# Shaping a minibinder for a STAS/SEC14 domain

The surface this binder covers is an exposed strand edge and a neighbouring helix, where hydrophobic side chains lie among acidic ones. It belongs to a STAS/SEC14 domain-containing protein from Thalassotalea litorea.

Target sequence: MEIIEVDNATFEIHQDFIIARFAEGSDQGLEEAVLVRALLADKFTGKFGWISDRINSYSIQPKFIEGVLEDFDHLKCMAWVTYGCAIKTEVSKLSGFIPESIEKKSFESLAEAVIWTKSYLNTLPSE

Starting minibinder, 79 residues: MNVEAVIDLLRDLGLDGVMKNVVRAMAPFLDEDGPRRVRQFDEDGDLLLSIRLEGNEITVDVPELDDDQRADLEAVARQ

Co-folded model of the target and the binder:
Amino acid sequence: MEIIEVDNATFEIHQDFIIARFAEGSDQGLEEAVLVRALLADKFTGKFGWISDRINSYSIQPKFIEGVLEDFDHLKCMAWVTYGCAIKTEVSKLSGFIPESIEKKSFESLAEAVIWTKSYLNTLPSE
Amino acid sequence: MNVEAVIDLLRDLGLDGVMKNVVRAMAPFLDEDGPRRVRQFDEDGDLLLSIRLEGNEITVDVPELDDDQRADLEAVARQ
């Protein structure tokens, strides 16, 4: 497991999933998508999952989602960890920009999100 | 600024990896938003590597380097 801080964003990179934590009040757009693609370029050769741990309040532009997903055919699931009702509403709106081929689920704890992500990936075919 | 020479030295020290990709991706944006920073930590939260990019300057900190290794890294970072 590697822990990488890019400016004020923190990423935990595991064998087959990543946990992303963005800074309070930040806005994720095209530059941030370029940096995420660079961060992950050589990290996952197989199936992997993305966990958005929303401990801070921040904005996500649709172009961030499009930019991150452009290079990641092996991304199979996305989990959100939400800590309040307003964040749950925002996450519901964001999920509409994510392809139906990517399994999506929200959780109220990071531990549950990690367990689900590992379990879901284990149900998928090898390759 | 000699980003590639710094990355090559980090590789020789066994620190090559995700950091090189991120540093290269940051280079086009260095004059827009002030100083940029990429840090890598171990599982216990201890700092392994810190790279700060500001204008034409690269500052690299590797806490576990000895004095000779640190001097070599600083010389490469200045070119």

The binder's first strand pairs with the target's strand through backbone hydrogen bonds to Ile3, Glu5 and Asp7. Its second helix covers target Ile4, Val6, Leu35, Ala38 and Leu39. Every structure here, and every gain, loss or lack of change, is a computed estimate rather than a measurement.

Each step starts from the best design so far. Substitutions are always in the binder.

## Step 1

Asparagine 21 goes to valine, valine 22 to lysine and valine 38 to glutamate. Asn21 touches target Ala38 and Asp42, Val22 rests against Val6 and Leu39, and Val38 grazes Ile4 and Glu5. Predicted affinity is much lower, and the variant is dropped. No reliable complex emerges, perhaps because lysine brings charge into a hydrophobic patch.

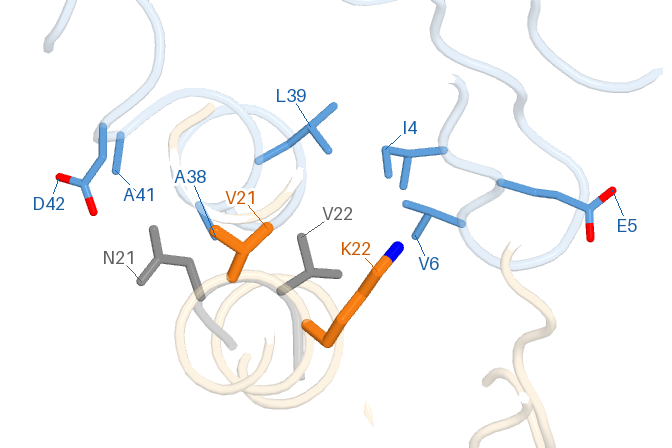
Lys22 and Val21 overlaid on the earlier pose near target Val6, Ala38, Leu39 and Asp42, with old side chains gray, new ones orange and target residues blue. Each close-up shows one of several predicted models, with close polar atoms joined by dashes; only those that persist from model to model count as bonds in the text.

## Step 2

Phenylalanine 29, against target Glu31, changes to leucine, and glutamate 43, against Met1, to alanine. The predicted effect is positive, and both are carried forward. Leu29 reaches Leu35 as well as Glu31, while Ala43 only brushes Met1. Better hydrophobic fit or one less negative charge near an acidic target could be responsible.

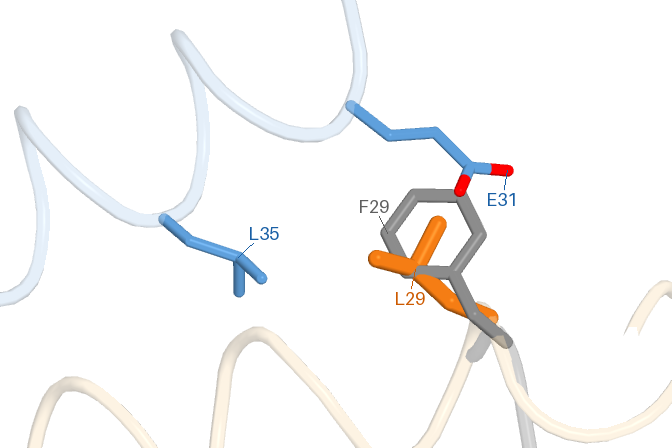
Phenylalanine 29 to leucine beside target Glu31 and Leu35.

## Step 3

This step changes methionine 26 to isoleucine, arginine 39 to glutamate and phenylalanine 41 to methionine. The originals contact target Leu35, Glu5 and Ile3, respectively. The set is expected to hurt badly and is discarded. The binder's placement becomes uncertain, possibly because Glu39 would repel Glu5.

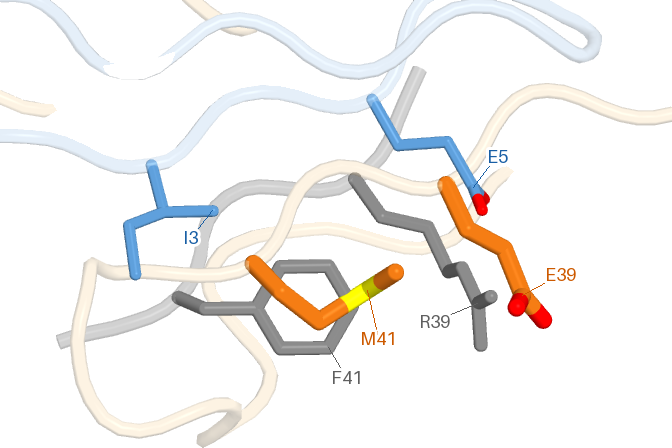
Glu39 and Met41 overlaid on the earlier pose by target Ile3 and Glu5.

## Step 4

Arginine 39 becomes lysine, glutamine 40 valine and phenylalanine 41 lysine. The old side chains meet target Glu5, Ile4 and Ile3 in turn. Predicted affinity falls sharply, so none is kept. Both lysines hold their backbone bonds, but Lys41 trades side-chain contact with Ile3 for a salt bridge to Glu5, probably a poor exchange. Binder Val22 also loses Val6.

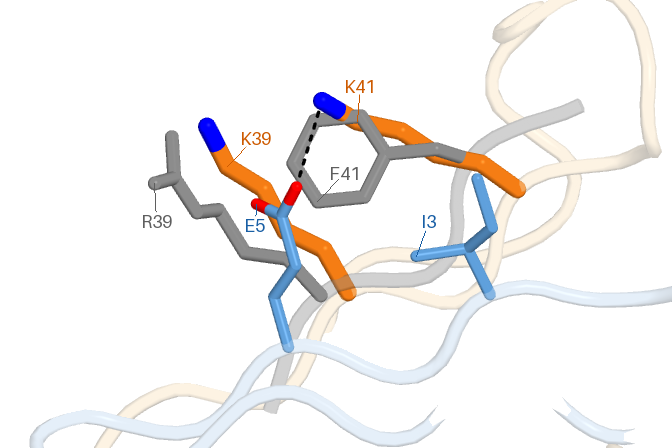
Lysines at 39 and 41 opposite target Ile3 and Glu5.

## Step 5

Asparagine 21, by target Ala38 and Asp42, goes to tyrosine, and glutamate 32, near the like-charged Glu31, to histidine. The predicted effect is strongly negative, and the pair is dropped. There is no dependable pose to inspect, but tyrosine may be too bulky here.

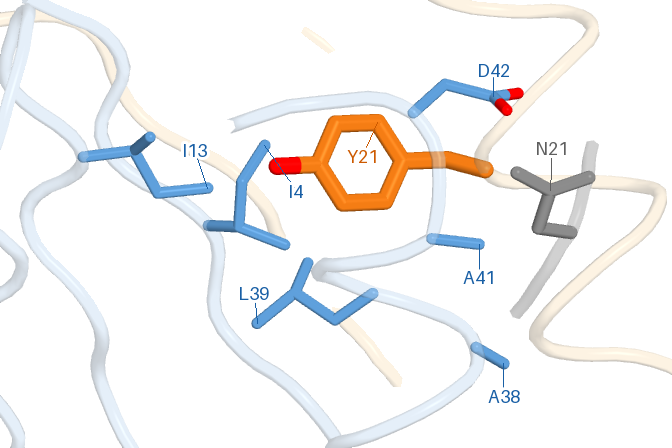
Tyr21 overlaid on the earlier pose near target Ala38, Leu39 and Asp42.

## Step 6

Asparagine 21 changes to histidine, aspartate 33 to asparagine and phenylalanine 41 to lysine. Asn21 meets target Ala38 and Asp42, Asp33 lies near Glu31, and Phe41 covers Ile3. These are expected to reduce affinity greatly and are set aside. No trustworthy arrangement is found. Any relief of repulsion from Glu31 seems outweighed by disturbing the other two sites.

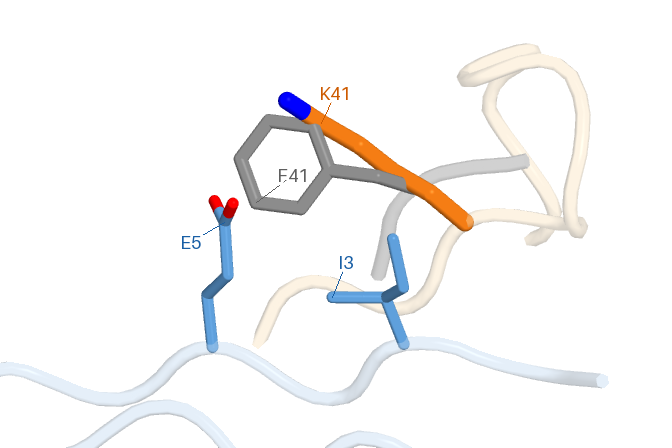
Phenylalanine 41 to lysine near target Ile3 and Glu5.

## Step 7

Methionine 26, on target Leu35, becomes tyrosine, and phenylalanine 41, on Ile3, becomes leucine. Predicted affinity is far lower, and neither stays. Leu41 touches Ile3 and Glu5, but Tyr26 finds no consistent partner. The binder shifts, losing its contacts with Ala38 and Val6, which suggests that a rigid ring fits position 26 poorly.

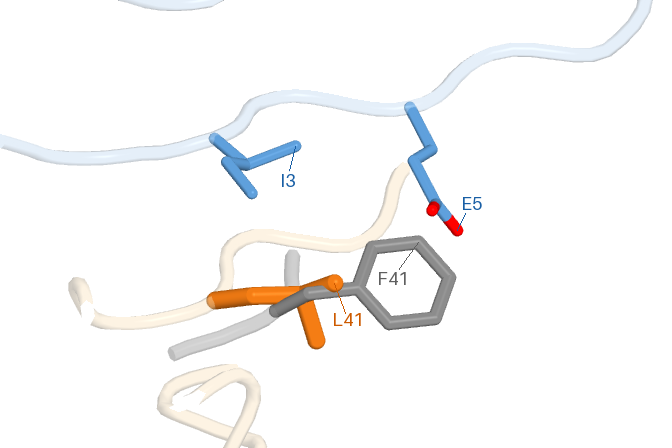
Phenylalanine 41 to leucine beside target Ile3 and Glu5.

## Step 8

Valine 22, against target Val6 and Leu39, goes to tyrosine, and phenylalanine 41, against Ile3, to methionine. The pair is expected to hurt considerably and is discarded. Tyr22 adds Leu35 and Met41 retains Ile3, yet Asp7 loses its salt bridge to binder Arg36 and its backbone pairing with Arg37. The larger ring may pry the strands apart.

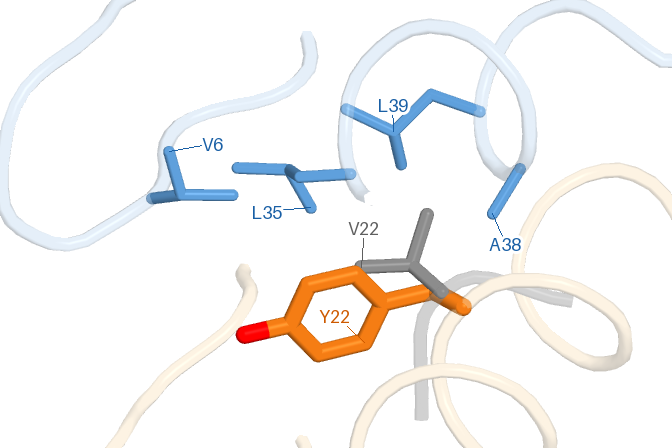
Valine 22 to tyrosine among target Val6, Leu35, Ala38 and Leu39.

## Step 9

Methionine 26 becomes alanine, arginine 39 lysine and alanine 43 lysine. Beforehand, Met26 touches target Leu35, Arg39 forms a salt bridge with Glu5, and Ala43 grazes Met1. The predicted effect is large and negative, so the variant is dropped. Lys43 gains a backbone bond to Met1, and Lys39 keeps only its backbone bond to Glu5. Ala26 seems too short to reach Leu35, and binder Val22 leaves Val6.

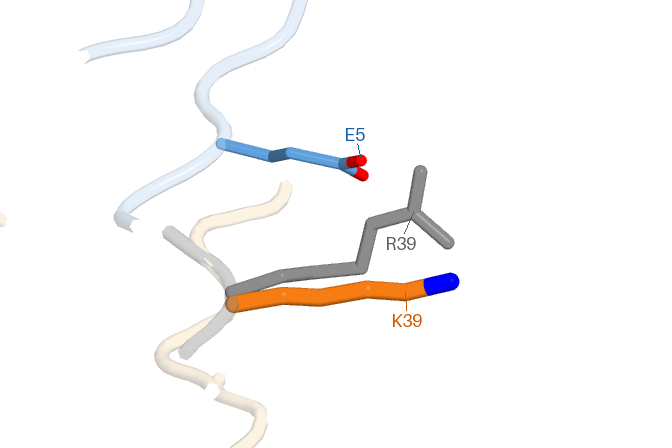
Arginine 39 to lysine opposite target Glu5.

## Step 10

Leucine 13 goes to isoleucine, serine 50 to aspartate and asparagine 56 to aspartate. None touches the target consistently. Predicted affinity drops steeply, and all are discarded. The complex cannot be modelled reliably, and contacts do not explain why. A disturbed fold or added negative charge might contribute.

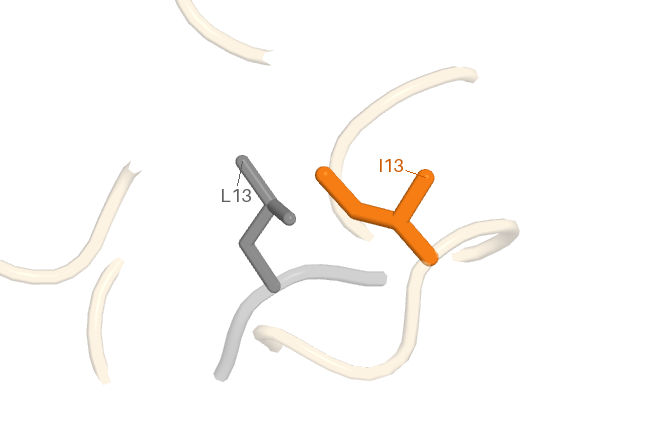
Leucine 13 to isoleucine overlaid on the earlier pose, with no target residue close enough to draw.

## Step 11

Leucine 29 changes to alanine, arginine 37 to methionine and aspartate 42 to methionine. Leu29 touches target Glu31 and Leu35, Arg37 bonds with Glu5 and Asp7, and Asp42 brushes Ile3. The combination is expected to reduce affinity markedly and is not kept. The binder docks differently, with Met37 on Ile4, Val6 and Leu39, Met42 on Met1 and Ile3, and Ala29 out of contact. The new hydrophobic side chains may favor a competing arrangement.

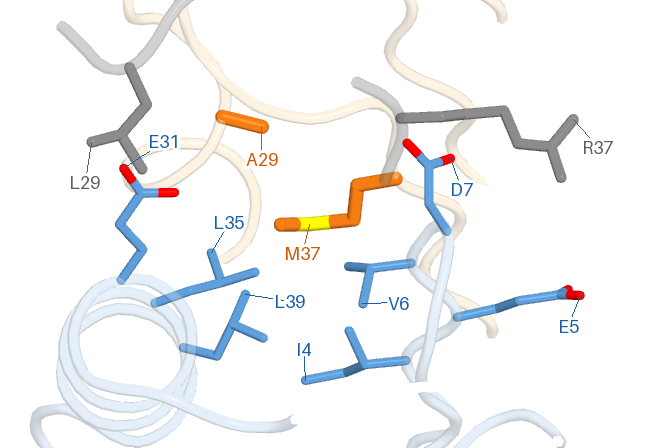
Met37 and Ala29 with target Ile4, Val6, Glu31, Leu35 and Leu39.

## Step 12

Lysine 20 becomes glutamate, alanine 25 isoleucine and aspartate 33 asparagine. Lys20 grazes target Asp42, Ala25 skims Val34, Leu35 and Ala38, and Asp33 sits near Glu31. Predicted affinity is much lower, and the set is dropped. No convincing pose remains. Glu20 could repel Asp42, and Ile25 could crowd the target's helix.

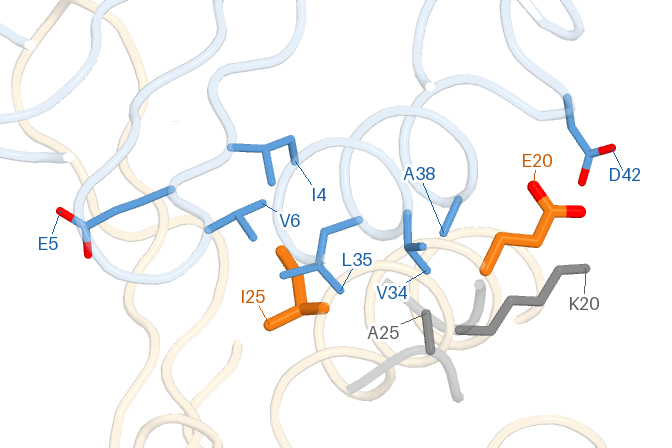
Ile25 and Glu20 overlaid on the earlier pose near target Val34, Leu35, Ala38 and Asp42.

## Step 13

Alanine 25, lightly against the target's helix, goes to tyrosine, and leucine 29, on Glu31 and Leu35, to asparagine. The predicted effect is heavily negative, so neither is retained. Tyr25 reaches Ala38 and Ala41, but Asn29 merely brushes Val34, and binder Val22 loses Val6. Added bulk and a lost hydrophobic contact plausibly unseat the helix.

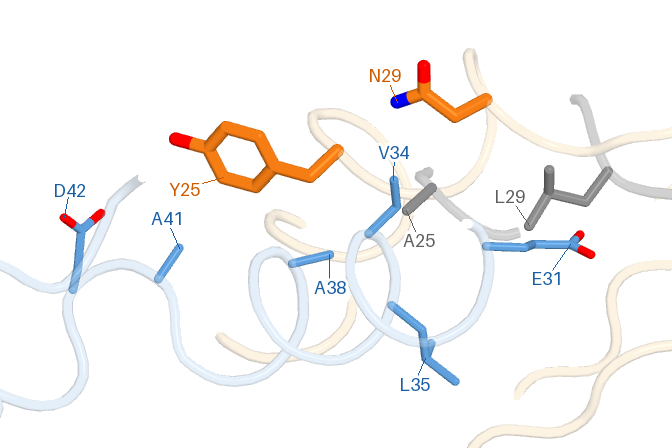
Tyr25 and Asn29 along target Glu31, Val34, Leu35, Ala38 and Ala41.

## Step 14

Valine 18 changes to serine, arginine 37 to threonine and arginine 39 to lysine. Val18 touches target Ile4, Leu39 and Lys43, and both arginines form salt bridges with Glu5. Together these are expected to enhance affinity, and all are carried forward. Ser18 stays on Ile4 and hydrogen-bonds to Lys43, while Thr37 and Lys39 preserve the strand pairing. Both salt bridges go, as does binder Asn21's bond to Asp42, so these appear dispensable. The new hydrogen bond or threonine's preference for strands may account for the gain.

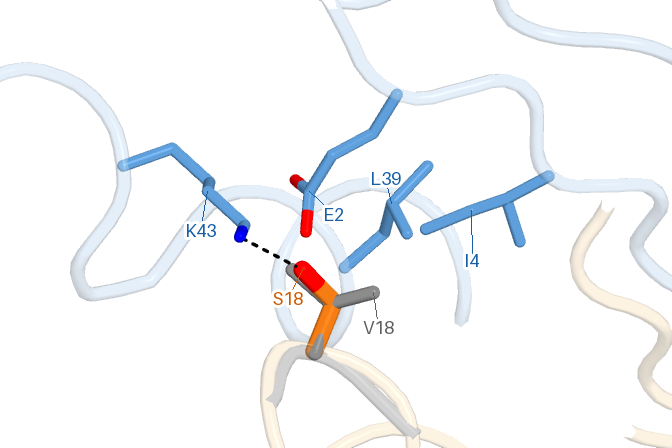
Valine 18 to serine near target Ile4, Leu39 and Lys43.

## Step 15

Methionine 19 becomes phenylalanine, glutamine 40 valine and arginine 70 tryptophan. Met19 now only grazes target Ile4, Gln40 skims Glu2 through Ile4, and Arg70 has no regular partner. Predicted affinity is far lower, and the variant is discarded. Val40 meets Glu2, but neither aromatic residue engages the target. Binder Val22 loses Val6 and Leu39, suggesting a displaced helix.

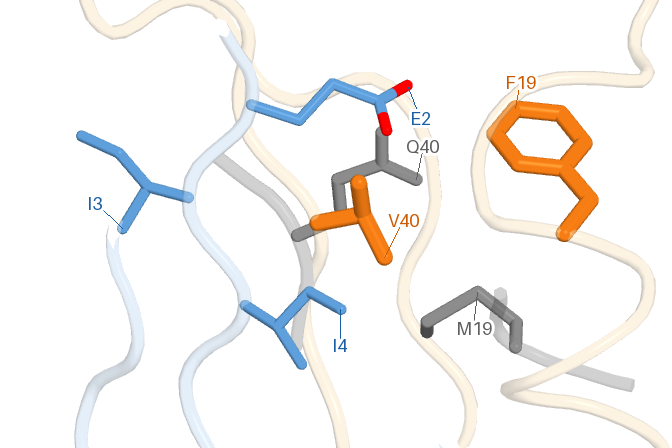
Val40 and Phe19 near target Glu2, Ile3 and Ile4.

## Step 16

Asparagine 21, on target Ala38, goes to serine, and glutamine 40, lightly against the target's strand, to methionine. The pair is expected to hurt substantially and is dropped. Ser21 hydrogen-bonds to Asp42 and the Leu39 backbone, while Met40 remains peripheral. Binder Val22, Met26 and Leu29 lose Val6, Leu35 and Glu31, respectively, which probably costs more than the new bonds repay.

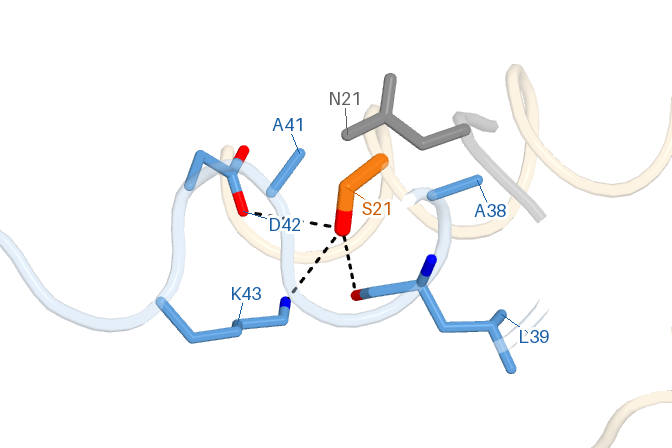
Asparagine 21 to serine beside target Ala38, Leu39 and Asp42.

## What this target wants

The best design comes from step 14 and carries Ser18, Leu29, Thr37, Lys39 and Ala43. Its predicted affinity is higher than the starting design's, and its interface is modelled with confidence.

Final sequence: MNVEAVIDLLRDLGLDGSMKNVVRAMAPLLDEDGPRTVKQFDADGDLLLSIRLEGNEITVDVPELDDDQRADLEAVARQ

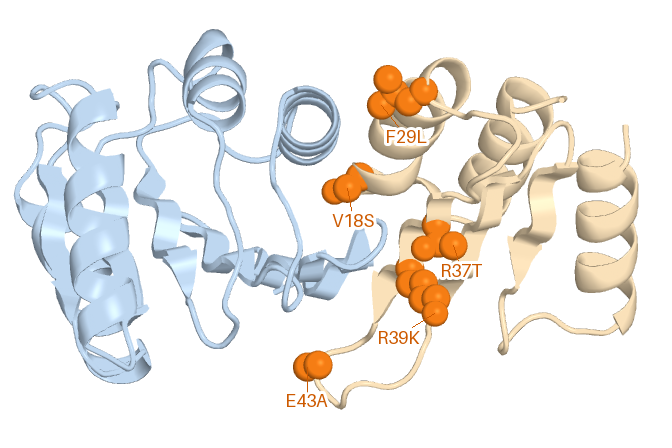
The final complex, target pale blue and binder pale orange, with side chains that differ from the start as orange spheres.

Substitutions always came in groups, so individual preferences are inferred. The predictions favor intact backbone pairing from binder positions 37, 39 and 41 to target Asp7, Glu5 and Ile3. Threonine and lysine suit the first two, and phenylalanine is the safest cover for Ile3. Binder Arg36 adds salt bridges to Asp7 and Glu31.

On the binder's helix, they favor moderately sized hydrophobic residues: Val22 against target Val6 and Leu39, and Met26 and Leu29 against Leu35. Alongside these belong a small Ala25, Asn21 against Ala38, and a small polar residue at 18 facing Lys43.

They argue against bulky rings at 21, 22, 25 or 26, charge at 22, shrinking 26 or 29, and extra acidic residues near this acidic surface. Above all, avoid gaining contacts at the expense of the helix's fit or the strand pairing.